Point mutations in a minibinder against a PilZ domain-containing protein

The target was a PilZ domain-containing protein from Spirochaetota, possibly a single domain of it, and the binder was a 70-residue, three-helix minibinder. Every structure and binding outcome here was predicted by computer, not measured.

Target sequence: MSIDNRRAPRFRDFARARLDELCHMSGYLEDISLHGCRVRFPHSFEIDTDQEYTLSILPTLRSGLREFSLRVQPQWTEASADSIEIGFCVLPSPGIQLYGRYVELLSRLEVEQLQEA

Starting design: MSEIERLAEAYAEVLREVLRRLREEGREEDEKDIRLIEQMLEYYRDGEAAAAIIFAIYTVRRLRRKAARQ

Here is the predicted structure of the unmutated complex.
Amino acid sequence: MSIDNRRAPRFRDFARARLDELCHMSGYLEDISLHGCRVRFPHSFEIDTDQEYTLSILPTLRSGLREFSLRVQPQWTEASADSIEIGFCVLPSPGIQLYGRYVELLSRLEVEQLQEA
Amino acid sequence: MSEIERLAEAYAEVLREVLRRLREEGREEDEKDIRLIEQMLEYYRDGEAAAAIIFAIYTVRRLRRKAARQ
Repeated sequence: MSIDNRRAPRFRDFARARLDELCHMSGYLEDISLHGCRVRFPHSFEIDTDQEYTLSILPTLRSGLREFSLRVQPQWTEASADSIEIGFCVLPSPGIQLYGRYVELLSRLEVEQLQEA
Repeated sequence: MSEIERLAEAYAEVLREVLRRLREEGREEDEKDIRLIEQMLEYYRDGEAAAAIIFAIYTVRRLRRKAARQ
């Protein structure tokens, strides 16, 4: 394989995320890219990096996108006394189309903000 | 053309060649990767560049792992 695809740019939104299989409280989407996303939950809990989970993303109203779900696998975690940060990779699933559109939207908004400054 | 569209085009060009080689070899262990590339190319053809890239990233990661085990 000769494709050297460096990490796609990471974008920020104030979207919420839910991991209903493990936590009843929603978390915050800290950044997102075509490679995956980083989510922080306001409670520490155990998660298995060898397992796949369903992650629901609740985009902000400005995005025009409805809540959608996708399959993810945790790549790493960083836990503290009262929170856990999880880096997810995105797996093939029906939610990929909406995830891709969301990342594309955020990339355009970021470019627009830089140009307006 | 956006940066995402340019990246999707680059992936599609390379993965078409990978697909050709995997089909030619005909190994059962490559059938999942063949299906993933086919799905990626379908997304690309349908104008879903970001979804195509996500499938491409996942498939390349799988292929790198397989190569590292040999």

Helix 3 of the binder lay against the target, with A50 on target G100, I53 on L34, I54 among L34, I96 and Y99, F55 on P92 and I96, I57 on L34 and H35, and Y58 on L91 and P92. From helix 2, L36 reached target P92 and Y43 reached Q97, while the loop residue E48 formed a salt bridge with target R101. In helix 1, I4 touched target E104, and E5 sat near that like charge.

Each mutant was made from the parent, the best design at that point, and compared with it. All mutations were in the binder.

1. I4Q+I57F changed a helix 1 isoleucine touching target E104 and a helix 3 isoleucine touching target L34 and H35. Predicted binding went down. The mutant could not be placed reliably on the target, so its contacts were unknown. The phenyl ring may have been too bulky, but neither mutation was tested alone.

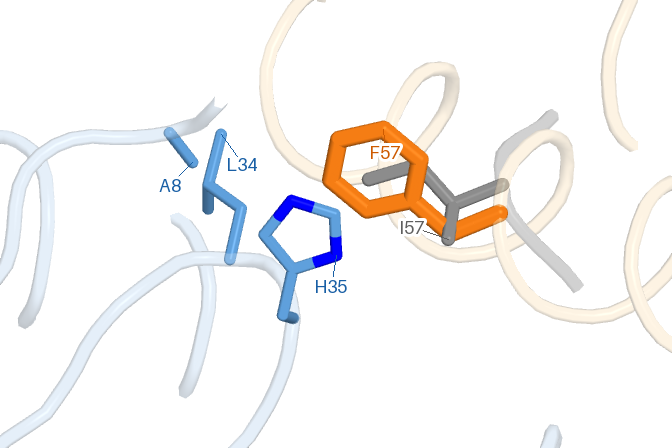
I57F near target A8, L34 and H35, with the old side chain gray, the new one orange and target residues blue. These views use one predicted model apiece and draw its polar contacts as dashes; the text goes by what most predictions agree on, which may be fewer bonds.

2. I54S put serine in helix 3, where isoleucine had nestled among target L34, I96 and Y99. Given this mutation, the model expected greatly diminished binding. No dependable pose emerged. A small hydroxyl side chain would probably leave that hydrophobic patch poorly covered.

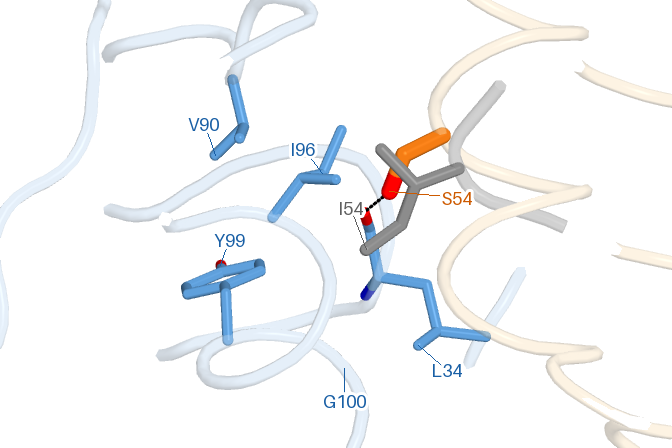
I54S with target L34, V90, I96, Y99 and G100.

3. Y11K replaced a helix 1 tyrosine that had no consistent contact with the target. The result was likely a better binder than the parent, and Y11K was carried forward. Lysine made no lasting contact either, so the contacts did not explain the gain.

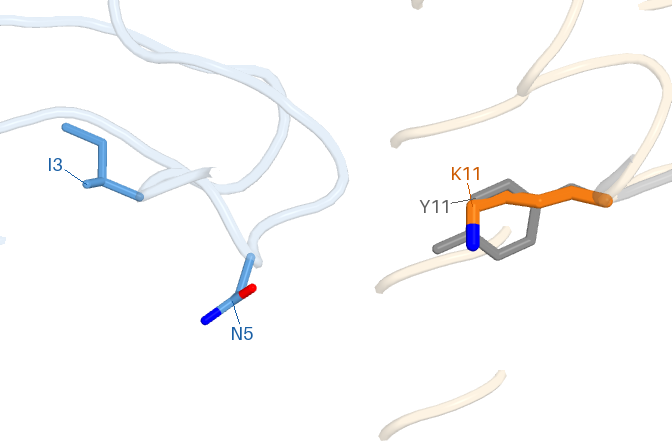
Y11K with target I3 and N5.

4. Y58I exchanged the helix 3 tyrosine resting on target L91 and P92 for isoleucine. It probably improved binding, by the model's estimate, and joined Y11K in the parent. Isoleucine touched the same residues, which suggested that a compact aliphatic side chain fitted them better than a large ring with a polar tip.

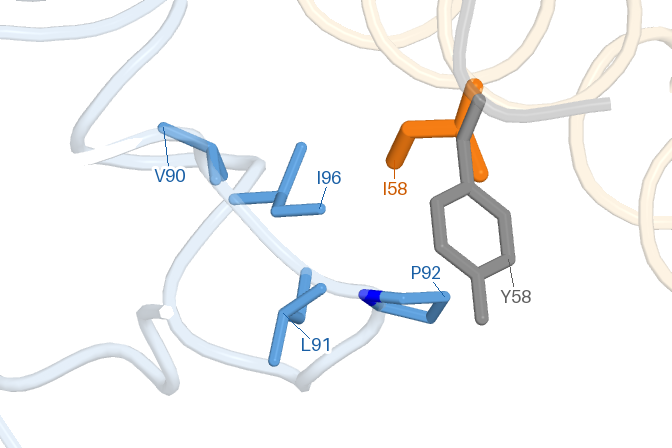
Y58I beside target V90, L91, P92 and I96.

5. A51D introduced aspartate at a helix 3 alanine that lay against target I96 in the parent. This mutant was predicted to bind far less avidly than the parent. Its placement was uncertain. A larger, charged group pressed against isoleucine would plausibly crowd the site and shed its surrounding water without gaining a polar partner.

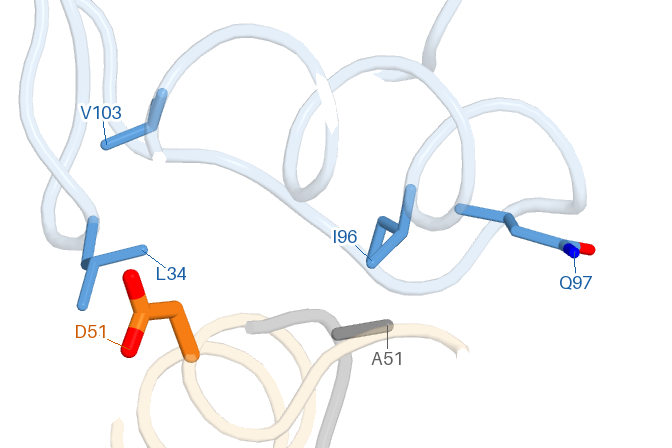
A51D, laid onto the parent's pose, with target L34, I96, Q97 and V103.

6. R35E reversed the charge of a helix 2 residue that had no stable contact with the target. Predicted binding stayed about where it was, and the parent was retained. Glutamate likewise found no partner, so charge at this position seemed to matter little.

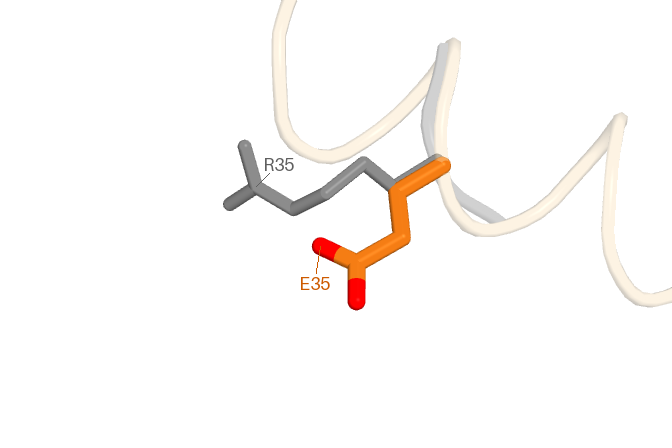
R35E, with no target residue near enough to draw.

7. I54D placed aspartate where the helix 3 isoleucine met target L34, I96 and Y99. With this change, expected binding was sharply diminished. The model settled on no trustworthy arrangement. As with serine, the likely cause was a polar group facing a hydrophobic surface, here with a charge to bury as well.

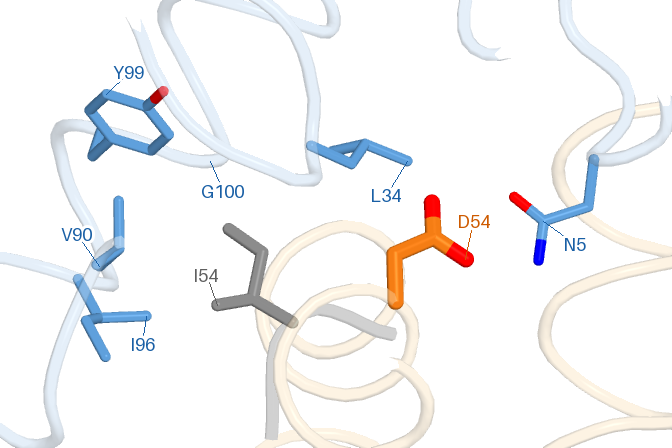
I54D, superimposed on the parent's pose, with target N5, L34, V90, I96, Y99 and G100.

8. E48T+I57F altered the loop glutamate, which leaned on and hydrogen-bonded to target Q97 and paired with R101, and the isoleucine on target L34 and H35. The pair made what was likely a far poorer binder than the parent. No reliable complex was obtained. Threonine cannot form the salt bridge, but I57F had also appeared in mutant 1, and the blame could not be divided.

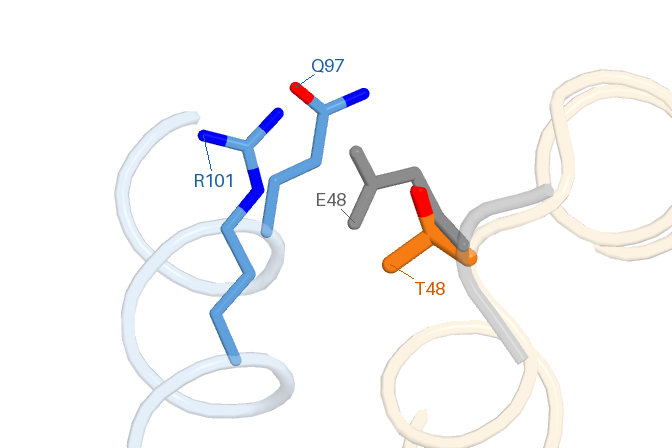
E48T with target Q97 and R101.

9. A10G removed the methyl group of a helix 1 alanine that did not regularly touch the target. It made essentially no difference to predicted binding and was not kept. Glycine also stayed out of the interface. It tends to destabilize helices, but no such cost was evident in this comparison.

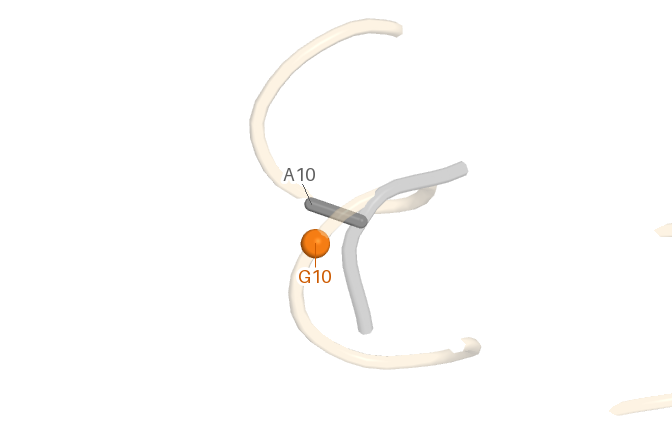
A10G, with no target residue within drawing range.

10. L36I+E48Q changed the helix 2 leucine on target P92 and the loop glutamate engaging target Q97 and R101. The mutant was expected to bind less avidly than the parent. I36 still touched P92, Q48 kept its contact and hydrogen bond with Q97, and binder I58 gained target V90, but the R101 salt bridge disappeared. That loss was the likeliest cause, although L36I could have contributed.

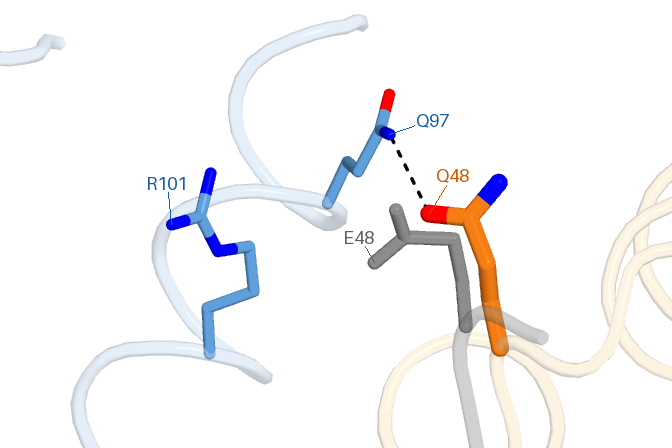
E48Q with target Q97 and R101.

11. I53V+F55M shortened the helix 3 isoleucine on target L34 and replaced the phenylalanine on target P92 and I96. Computed binding went up, and both mutations entered the parent. V53 still met L34, M55 touched I96 but not P92, and binder I58 now reached target V90. Slimmer side chains may have let the helix settle more closely, though this mutant alone could not show which mutation mattered.

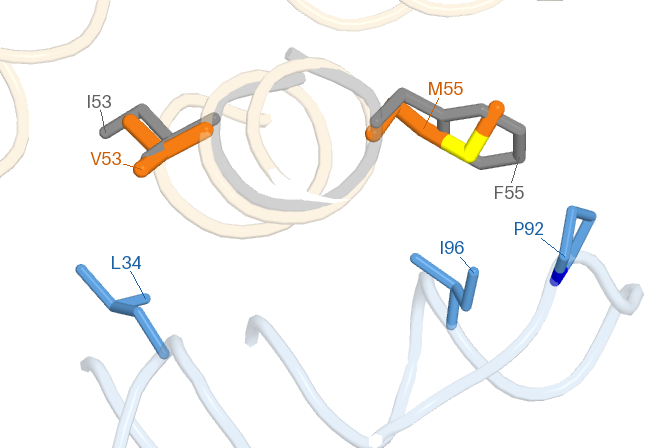
I53V+F55M with target L34, P92 and I96.

12. E48R reversed the charge of the loop residue that bonded to target Q97 and R101. Given arginine there, the model expected diminished binding. The Q97 hydrogen bond survived, but the salt bridge did not. Binder R61 gained target C89, while binder A51 and M55 both lost target I96. A positive charge near R101 may have disturbed the neighboring packing.

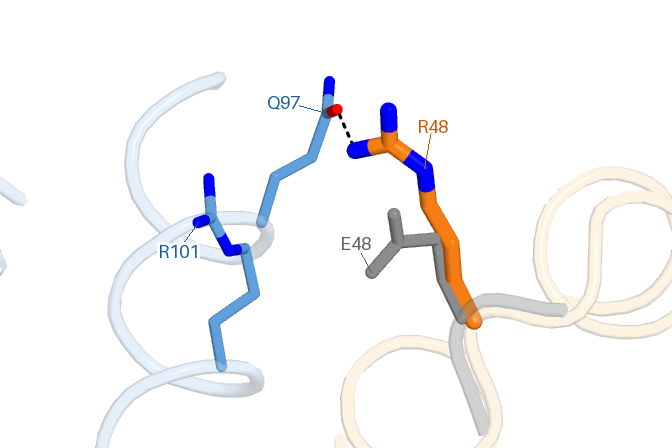
E48R with target Q97 and R101.

13. M55F restored phenylalanine in place of the helix 3 methionine on target I96, leaving V53 unchanged. This was likely a poorer binder than the parent. The ring regained target P92, but binder I58 lost target V90. The reversal isolated a predicted benefit of methionine in this background, perhaps because its flexible chain let I58 sit better.

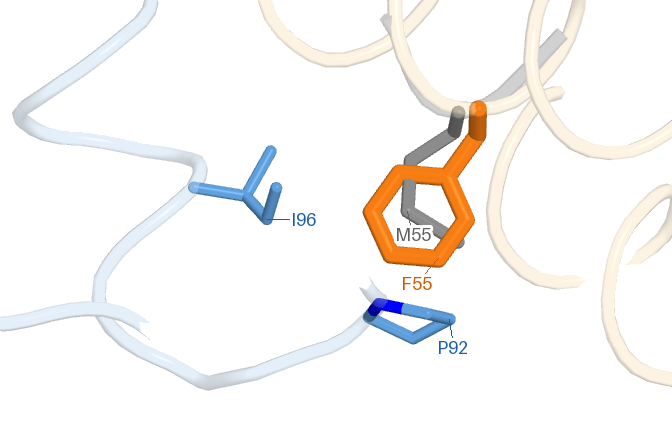
M55F with target P92 and I96.

14. I54V trimmed the helix 3 isoleucine, which by now touched target L34, V90, I96 and Y99. It probably made little difference to binding, according to the model, and the parent kept isoleucine. Valine gave up V90 but held the rest. Set beside serine and aspartate, it suggested that hydrophobic character mattered more here than exact size.

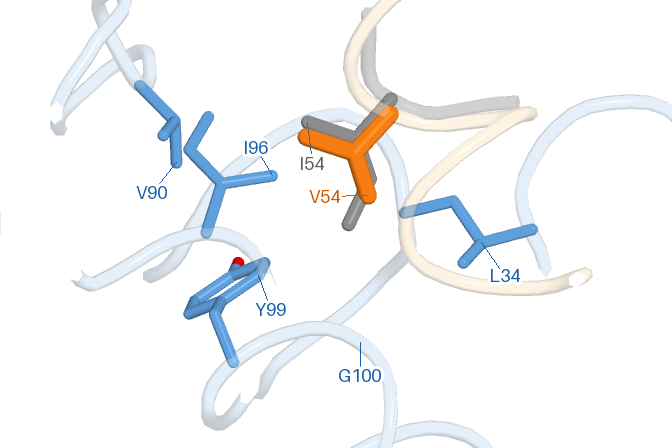
I54V among target L34, V90, I96, Y99 and G100.

15. I58K substituted lysine for the helix 3 isoleucine covering target V90, L91 and P92. The mutant was predicted to bind much less avidly than the parent. The binder adopted a different pose, in which lysine only grazed L91. This nonpolar stretch presumably offered nothing to compensate for burying a charge.

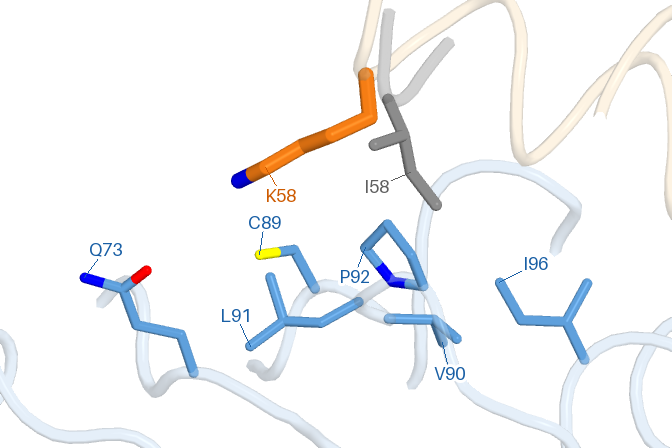
I58K with target Q73, C89, V90, L91, P92 and I96.

16. A50R put arginine where a helix 3 alanine sat against target G100. Modelled binding went down steeply. Arginine touched target L34, G100 and E104 and formed a salt bridge with E104, but binder I4 lost E104 and binder V53 lost L34. Glycine allows a partner helix to come very close, so the long side chain probably disrupted a snug fit at a cost the new salt bridge could not repay.

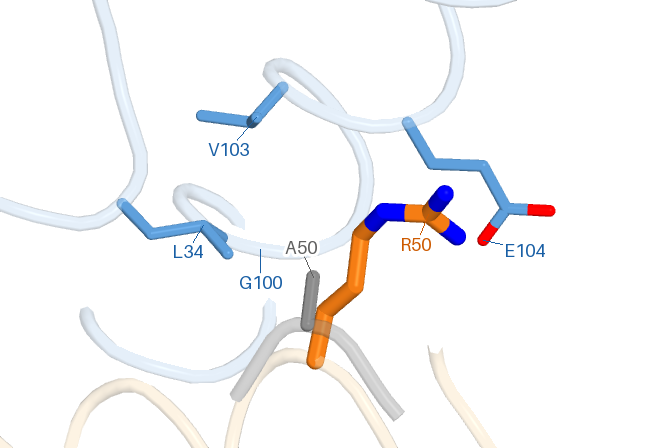
A50R with target L34, G100, V103 and E104.

17. E48I replaced the loop glutamate, partner of target Q97 and R101, with isoleucine. With this substitution, the model expected severely diminished binding. Isoleucine held no consistent contact, the pose shifted, and binder I4 and A51 lost target E104 and I96, respectively. A side chain able to form neither the hydrogen bond nor the salt bridge apparently left the loop unanchored.

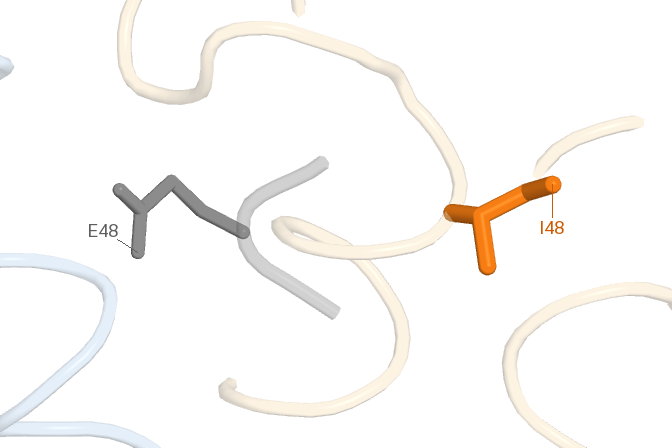
E48I, with the parent laid onto the new pose and no target residue close enough to draw.

18. I58L swapped the helix 3 isoleucine on target V90, L91 and P92 for its isomer. The mutant was likely a poorer binder than the parent. Leucine touched the same residues, so the contacts alone gave no explanation. Branching closer to the backbone may have given isoleucine the better shape for this surface.

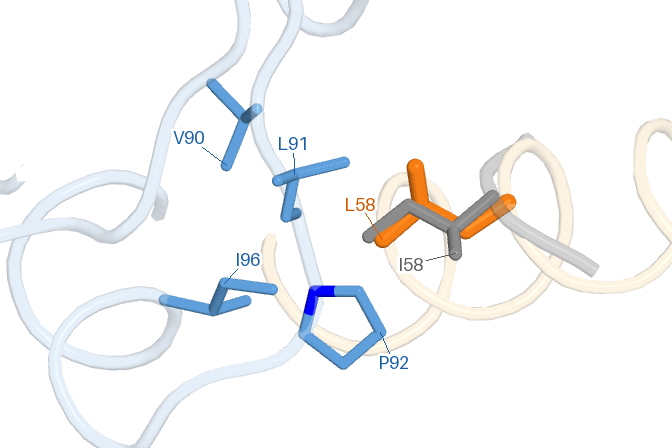
I58L beside target V90, L91, P92 and I96.

The best design overall was mutant 11, which carried Y11K+I53V+F55M+Y58I. Its interface was modelled with confidence, and its predicted binding was far better than that of the starting design.

Final design: MSEIERLAEAKAEVLREVLRRLREEGREEDEKDIRLIEQMLEYYRDGEAAAAVIMAIITVRRLRRKAARQ

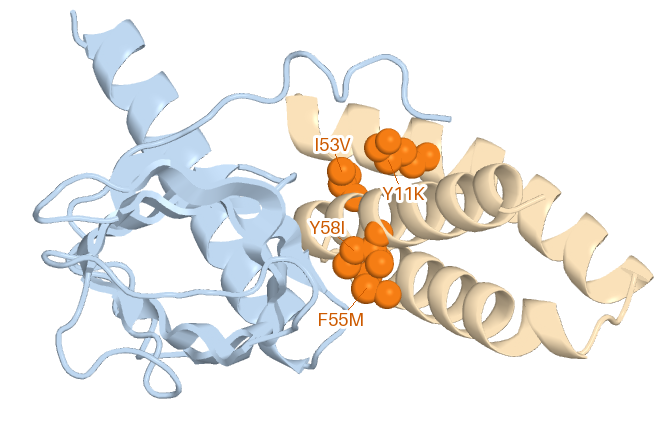
The final complex, with the target pale blue, the binder pale orange and the side chains that differ from the start as orange spheres.

For this target, the predictions favored a hydrophobic helix 3 laid across target L34, V90 to P92, I96 and Y99. Binder position 54 called for isoleucine or valine, and position 58 did best with isoleucine, ahead of leucine or tyrosine. Methionine was preferred to phenylalanine at 55. Valine at 53 was compatible with the best design, though its own contribution was unresolved, and isoleucine remained at 57, where phenylalanine appeared only in unfavorable double mutants. Alanine suited positions 50 and 51, facing target G100 and I96, although only one charged alternative was tried at each.

Beside that surface, the predictions favored glutamate at binder position 48, the only residue tried there that both hydrogen-bonded to target Q97 and formed a salt bridge with R101. They also favored lysine over tyrosine at binder position 11, for no evident structural reason. They argued against polar residues at 54, charges at 50, 51 or 58, loss of the negative charge at 48, and bulky side chains that gained contacts of their own at the expense of their neighbors' packing.